The surface this binder covers is a stretch of strands and loops on a DUF551 domain-containing protein from Klebsiella pneumoniae, with nonpolar side chains lying among polar and charged ones.

Target sequence: MLAAAPHDNPALNSLQSVDSVAGKWIPVSEQMPEVGDIVLTAIGCGVTVGETECTATGFRFFTSVISGRELPATHWMPLPAAPQEVK

Starting design, a helical minibinder of 93 residues: SRRRRRRRRLRRLFRDFFRSSGQEEYADKIADILAGGEDGDDIPEEVLESAESYLTSIIEILRSENPDDDEFGEEIEDLEDMLDMLREYRRRR

The two are predicted to dock like this:
């Protein structure tokens, strides 16, 4: 049940979907990006840019595009595209 | 090496960004510049402007989502250094 979010939560309840691509954080338990995809990852209270990787056995995980370290993210969302090709 | 790994990650970042506009061929050149490598002497100015805007956008998002000086502060500073490098490259040209 998603009803417990505080009103005016800036990450989830700001509803940025009104005028652009909806900024919805996707739980990793619900869906993972394709291997090789670059996405925003949410880890605890922080956010960074991650690449989706895969182990030899098929398990998907994220690594930081900036530092290369593994990111134990709980949520992700697509990066915003440049204005010329925004979908 | 670290420089080679950094270049590879940057190539994937910019290839992803430029995929929608069909400009992936410039991603490798930009990654080489930002990893401290060679000049990318055939990059159109509009592509460099787009790359600068992309880094700026990412930095703004991360600053907004990480308001405290936390474990991602160094990553944000690395991105800001990359933005400065790209701006210097454009000025030099």
């Amino acid at each position: 049940m998603l009803a417990a979010a505080p009103h005016d939560n800036p990450a989830l309840n700001s509803l940025q979907s009104v005028d652009s691509v909806a900024g919805k954080w996707i739980p990793v338990s619900e869906q993972m990006p394709e291997v090789g995809d670059i996405v925003l990852t949410a880890i605890g209270c922080g956010v960074t840019v991650g690449e989706t990787e895969c182990t030899a056995t098929g398990f998907r995980f994220f690594t930081s595009v900036i530092s290369g370290r593994e990111l134990p993210a709980t949520h992700w969302m697509p990066l915003p595209a440049a204005p010329q090709e925004v979908k | 090496s670290r420089r080679r790994r950094r270049r590879r990650r940057l190539r994937r970042l910019f290839r992803d960004f430029f995929r929608s506009s069909g400009q992936e061929e410039y991603a490798d050149k930009i990654a080489d510049i930002l990893a401290g490598g060679e000049d990318g002497d055939d990059i159109p100015e509009e592509v460099l402007e787009s790359a600068e805007s992309y880094l700026t956008s990412i930095i703004e998002i991360l600053r907004s989502e990480n308001p405290d000086d936390d474990e991602f502060g160094e990553e944000i500073e690395d991105l800001e250094d990359m933005l400065d490098m790209l701006r210097e490259y454009r000025r030099r040209r």

Every structure here is computed, and every verdict on binding is a prediction from a modelled interface, not a measurement. Each candidate is made from the working design, the best so far, and compared with it. All substitutions are in the binder.

Q: What does N66D do in the loop after helix 3?

A: The candidate ranks lower. The binder's Asn66 rests against target Gly46 and Val47 and hydrogen-bonds to the Val47 backbone. Aspartate loses that bond and only grazes the site, perhaps because it cannot donate a hydrogen bond as an amide can.

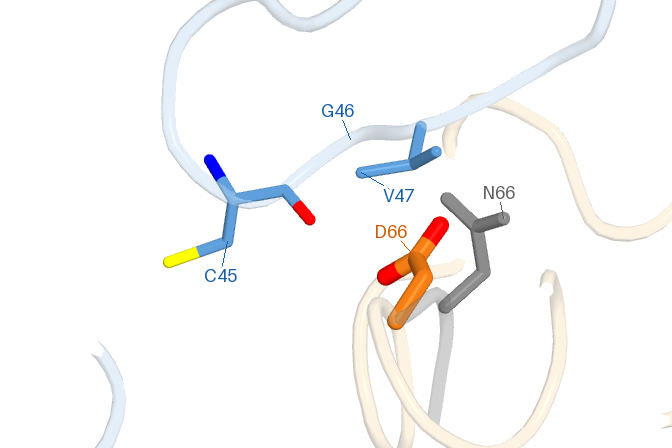
N66D, with the old side chain gray, the new one orange, and target Cys45, Gly46 and Val47 blue. Here and below, any dashes link polar atoms that lie close in one sampled model; the text follows the consensus of the predictions, so the two can differ.

Q: How about R9Y and R12E in helix 1, with D78M in helix 4?

A: Predicted binding is far weaker. Tyrosine lies against target Ile38, Val49 and Val65 but lacks arginine's hydrogen bonds to the target backbone. Reversing the charge at binder position 12 breaks a salt bridge with target Glu51, while methionine keeps aspartate's contact with target Ile66. The polar losses are likely causes.

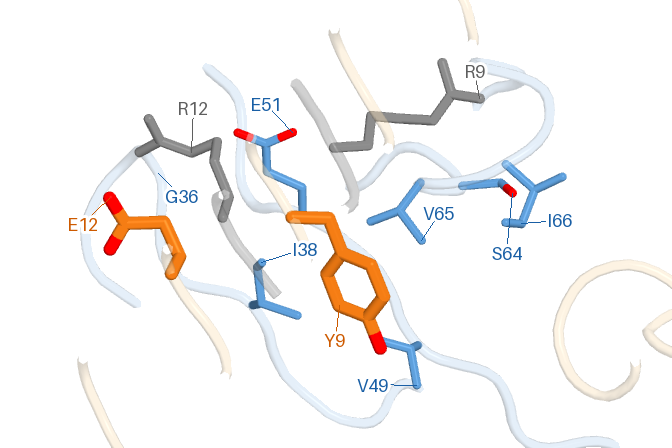
R9Y and R12E near target Ile38, Val49, Glu51 and Val65.

Q: What follows from N66S, D78N and L79I?

A: This candidate ranks far lower. Serine bonds to the backbone of target Cys45, giving up asparagine's hold on Gly46 and Val47. Both helix 4 replacements still touch target Ile66, but binder Glu75 loses its salt bridge to target Arg69. No single substitution can be blamed.

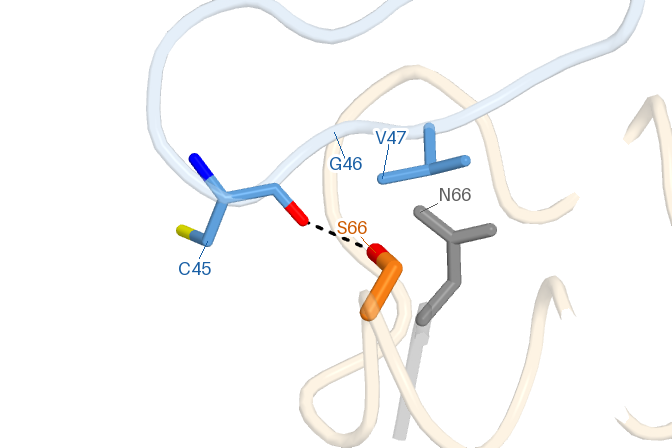
N66S beside target Cys45, Gly46 and Val47.

Q: Does S21I, in helix 1, matter?

A: The rank stays about the same. Neither serine nor isoleucine makes lasting contact with the target, so the added nonpolar surface seems to go unused.

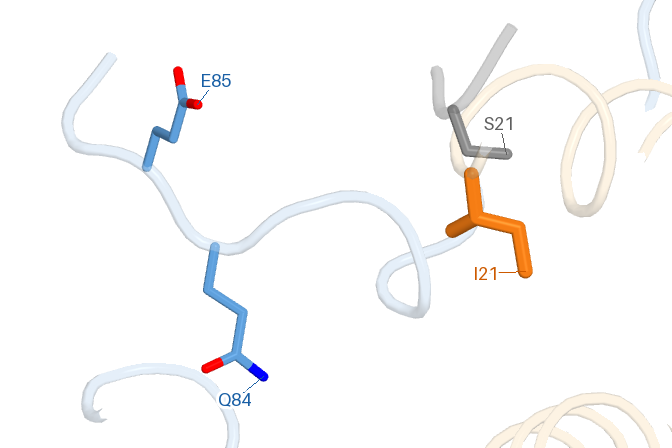
S21I with target Gln84 and Glu85.

Q: What happens with R9F, F17L and E75K?

A: The candidate is predicted to bind much more weakly. Phenylalanine meets target Ile38 and Val65 without arginine's backbone bonds, and leucine retains contact with target Ala82. Lysine loses glutamate's hydrogen bonds to target Thr48, Ser64 and Ser67 and its salt bridge to Arg69, which a positive charge would tend to repel. The binder also shifts on the target.

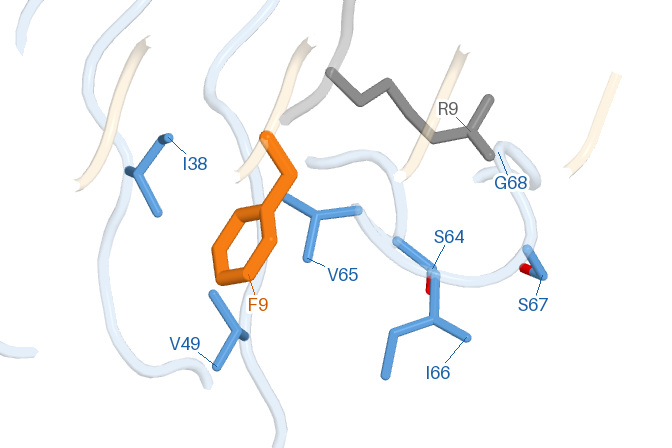
R9F near target Ile38, Val65, Ile66 and Gly68.

Q: And S21L?

A: It ranks about level with the working design. Leucine just brushes target Ala82, where serine had no stable contact, and so light a touch apparently adds little.

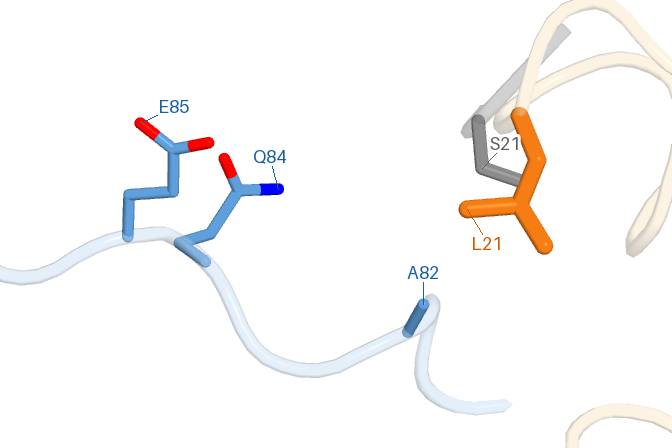
S21L with target Ala82, Gln84 and Glu85.

Q: Where do D16V, S20H and F72V leave us?

A: With a lower rank. In helix 1, valine removes a negative charge near target Asp37, and histidine reaches target Ala81. But the ring of binder Phe72, in the loop before helix 4, covers target Ile43, Gly46, Val47 and Thr48, and valine hardly reaches that patch. The binder moves, and the lost packing may outweigh any gains.

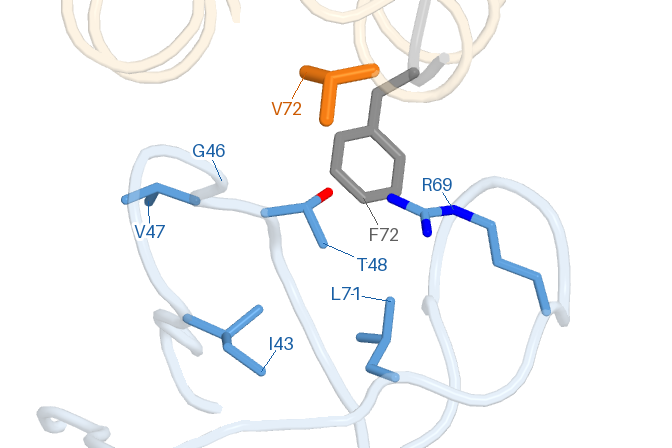
F72V near target Ile43, Gly46, Val47 and Thr48.

Q: What about S20N on its own?

A: Predicted binding is essentially unchanged. One small polar residue replaces another in helix 1, and neither holds a contact with the target.

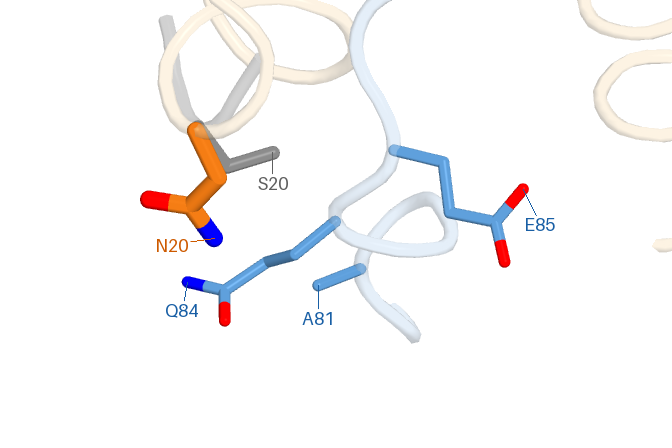
S20N with target Ala81, Gln84 and Glu85.

Q: How does L13M in helix 1 fare with E46S and E65G in helix 3?

A: The candidate ranks higher and becomes the working design, carrying all three forward. Leucine touched target Val65, whereas the longer, flexible methionine settles against target Ile38 and Leu79. Glycine trades glutamate's packing on target Val47 for glancing contacts, and binder position 46 stays off the interface. Binder Arg8 gains a salt bridge to target Glu51, while Arg9 gives up backbone bonds. Better nonpolar fit and less negative charge near an acidic surface could both help, but the credit cannot be divided.

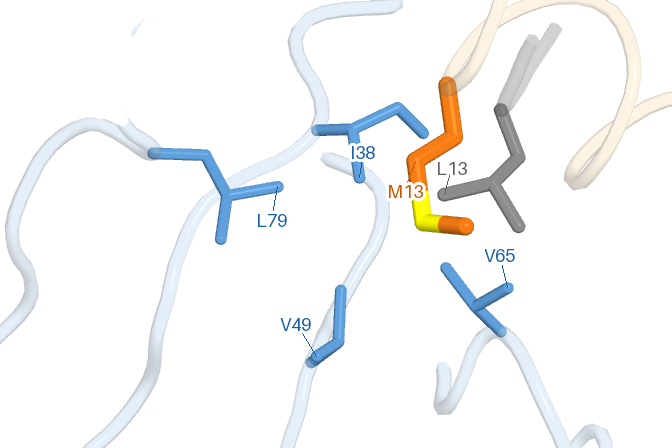
L13M among target Ile38, Val49, Val65 and Leu79.

Q: What comes of R6L, F17W and N66P?

A: Binding is predicted to be weaker. Leucine loses arginine's contact with target Ile66. Tryptophan spreads over target Pro80 to Pro83, but the backbone hydrogen bond from binder position 17 to target Ala82 disappears. Proline touches target Cys45 and lacks asparagine's bond to Val47. Broader packing may not repay those lost bonds.

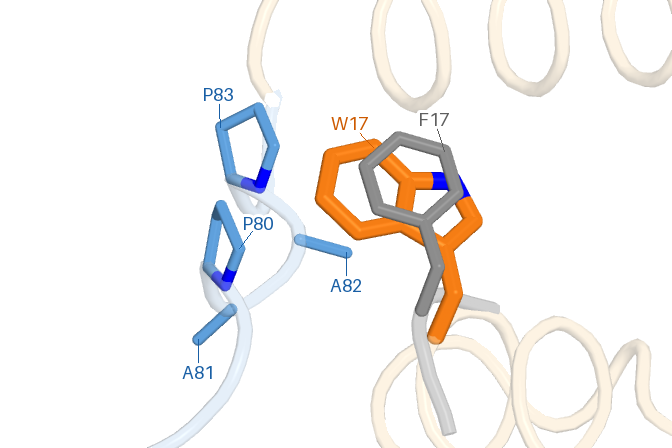
F17W beside target Pro80, Ala81, Ala82 and Pro83.

Q: Suppose we combine R2E, Y54F and N66H?

A: The rank falls sharply. Yet histidine preserves asparagine's contacts, phenylalanine leans on target Leu79 where tyrosine only skimmed it, and binder position 2 remains out of contact. Binder Arg9 does lose a salt bridge to target Glu51, but the substituted residues' own contacts do not explain the fall.

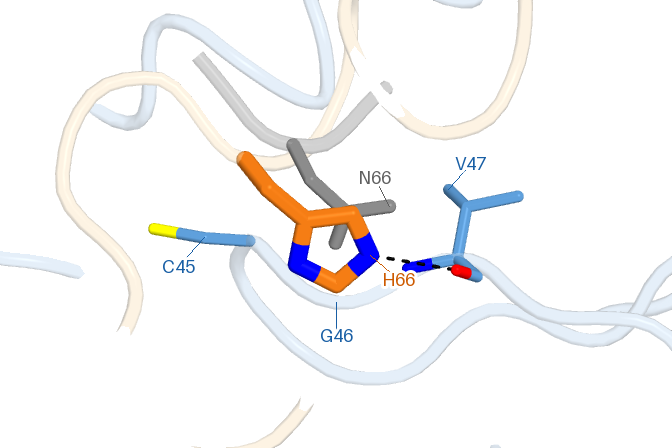
N66H beside target Cys45, Gly46 and Val47.

Q: What do R8K, S21Q and E75Q do together?

A: They rank far below the working design. Lysine, although still positive, fails to keep arginine's salt bridge with target Glu51. Glutamine at binder position 21 merely grazes the target. At position 75, glutamine keeps the hydrogen bond to target Thr48 but loses those to Ser64 and Ser67, suggesting that this hydroxyl cluster prefers a carboxylate.

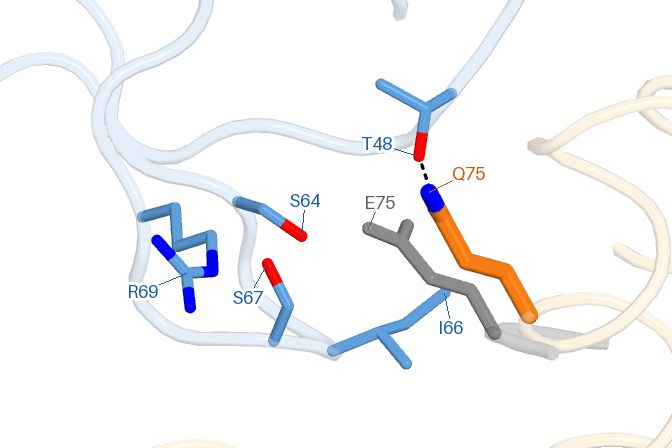
E75Q near target Thr48, Ser64, Ile66 and Ser67.

Q: What is the effect of L79Y, in helix 4?

A: The candidate is predicted to bind more tightly, so it takes over as the working design. Leucine contacted target Ile66; tyrosine keeps that contact and extends to target Val49, plausibly filling nonpolar space that leucine left open. Elsewhere, binder Arg5 gains a salt bridge to target Glu53, and Arg9 a hydrogen bond to target Thr63.

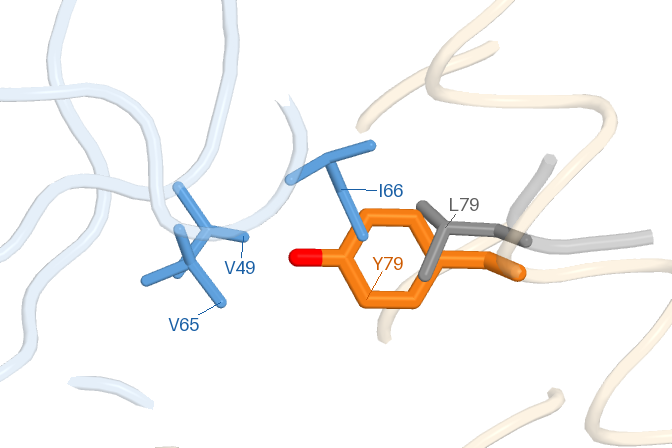
L79Y with target Val49, Val65 and Ile66.

Q: And a tyrosine in helix 1, F17Y?

A: The rank hardly moves. Either ring sits against target Ala81 and Ala82, with the backbone bond to Ala82 intact. A new hydrogen bond between binder Ser20 and target Gln84 brings no clear benefit.

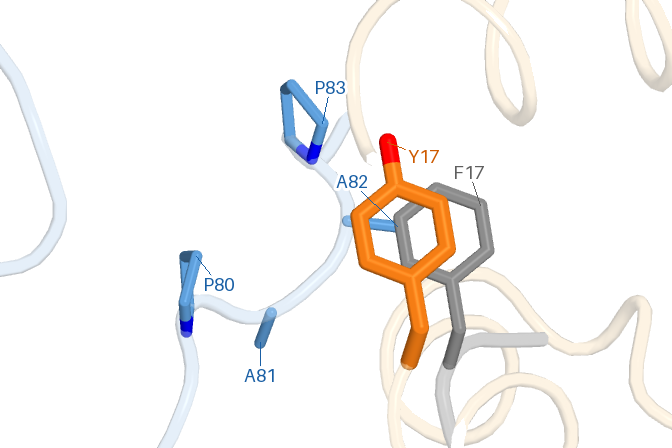
F17Y beside target Pro80, Ala81, Ala82 and Pro83.

Q: How do Y54F, I58V and F72L compare?

A: Predicted binding is about the same. In helix 3, the ring moves from target Pro80 to Leu79, while the shorter valine loosens its contact with that leucine. At binder position 72, leucine covers less than phenylalanine but still holds target Gly46 and Val47, which may be enough.

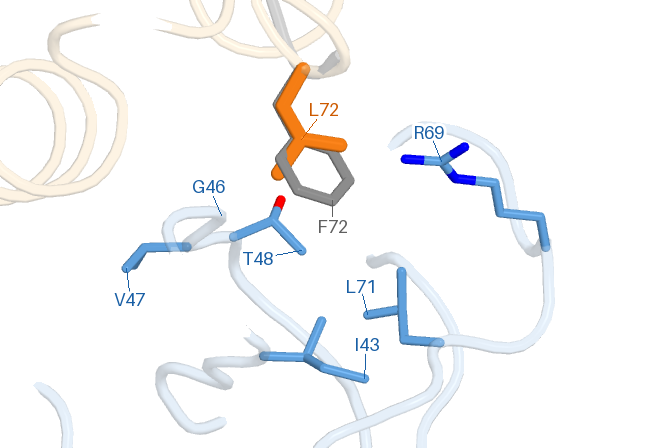
F72L near target Ile43, Gly46, Val47 and Thr48.

Q: What does R9M do alone?

A: It ranks lower. In the working design, binder Arg9 forms salt bridges with target Glu51 and Glu53, hydrogen-bonds to Thr63 and the backbone of Ser64 and Val65, and lies against Ile38 and Val65. Methionine keeps only the Val65 packing. A long nonpolar chain apparently cannot replace arginine's charged, hydrogen-donating tip.

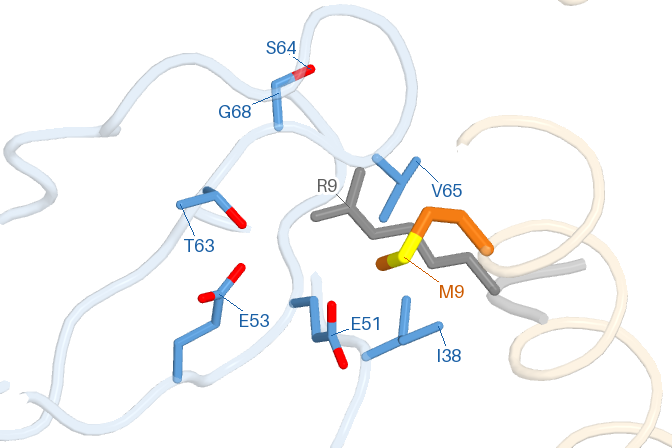
R9M among target Ile38, Glu51, Glu53, Thr63, Ser64 and Val65.

Q: Does the charge reversal E77R, in helix 4, change anything?

A: The candidate ranks much as the working design does. Neither side chain engages the target, which probably explains the tolerance.

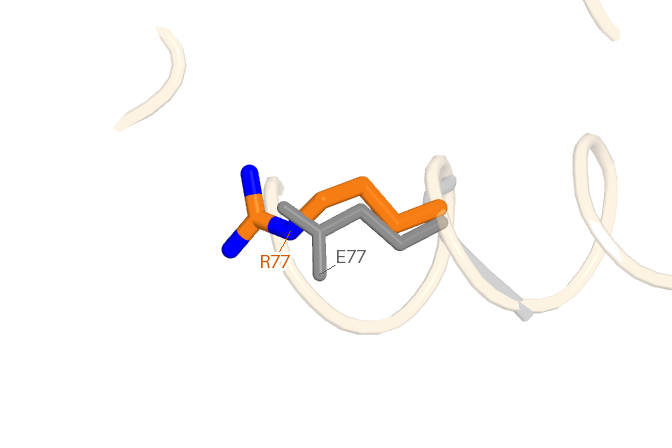
E77R, with no target residue close enough to be drawn.

Q: What results from R12K, S21I and E71I?

A: Weaker binding is predicted. Lysine packs against target Gly36 and Ile38 but loses arginine's salt bridge to Asp37 and hydrogen bond to the Gly36 backbone. Isoleucine at binder position 21 stays peripheral, while the one at loop position 71 gives up a salt bridge to target Arg69. Either polar loss could contribute.

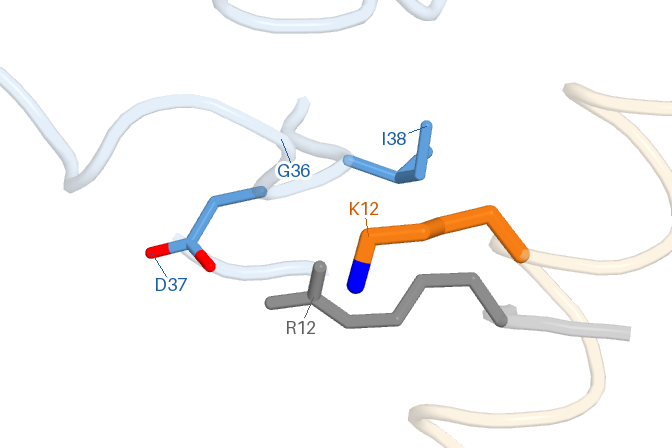
R12K beside target Gly36, Asp37 and Ile38.

Q: And R12K and S21I with the loop substitution D69S?

A: This candidate also ranks lower. Serine adds a bond to the backbone of target Cys45, where aspartate had no lasting contact, but lysine again loses arginine's polar links. Since S21I alone made little difference on the starting design, R12K is the likelier shared cause, though it is never tested alone.

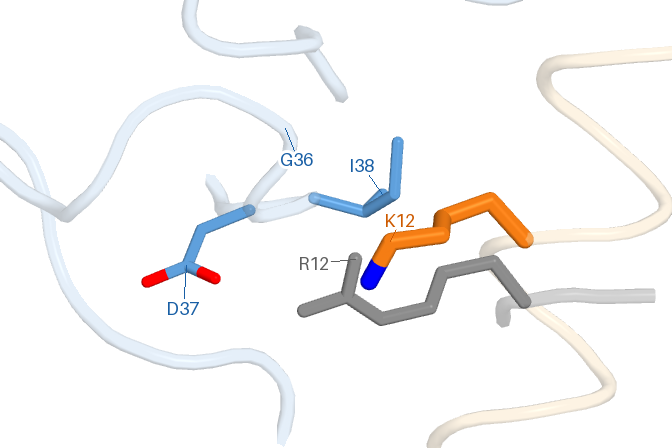
R12K with target Gly36, Asp37 and Ile38.

The best design overall carries L13M, E46S, E65G and L79Y, and it ranks far higher than the start, with a confidently predicted interface.

Final sequence: SRRRRRRRRLRRMFRDFFRSSGQEEYADKIADILAGGEDGDDIPESVLESAESYLTSIIEILRSGNPDDDEFGEEIEDYEDMLDMLREYRRRR

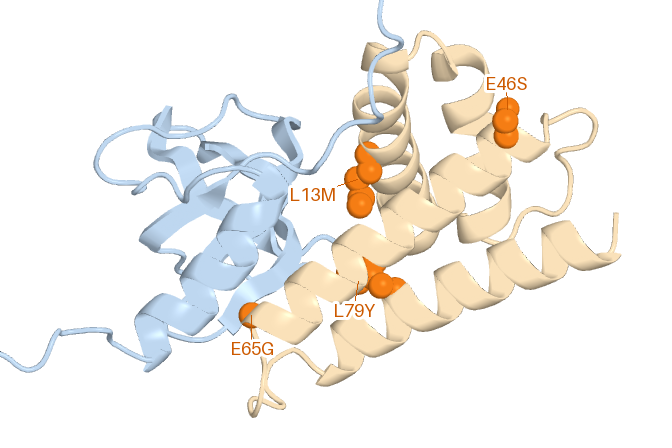
The final complex, with the target pale blue, the binder pale orange, and side chains that differ from the start as orange spheres.

For this target, the predictions favor arginines along binder helix 1, facing the target's Asp37, Glu51 and Glu53. The evidence is clearest at binder position 9 and suggestive at 8 and 12. They also favor keeping binder Glu75 against target Thr48, Ser64 and Ser67, and binder Asn66 bonded to the target's Val47 backbone.

Nonpolar packing completes the interface. The predictions favor tyrosine at binder position 79, spanning target Val49 and Ile66, and phenylalanine or tyrosine at 17, over target Ala81 and Ala82. Binder position 72 appears to need phenylalanine or leucine against target Gly46 and Val47. Methionine at 13 and glycine at 65 are supported only as part of a group.

The predictions argue against removing the charge at binder position 9 or placing aspartate at 66. Less directly, they discourage lysine at 8 or 12, loss of the carboxylate at 75, and valine at 72. The single substitutions tried at binder positions 20, 21 and 77 offer little predicted gain or loss.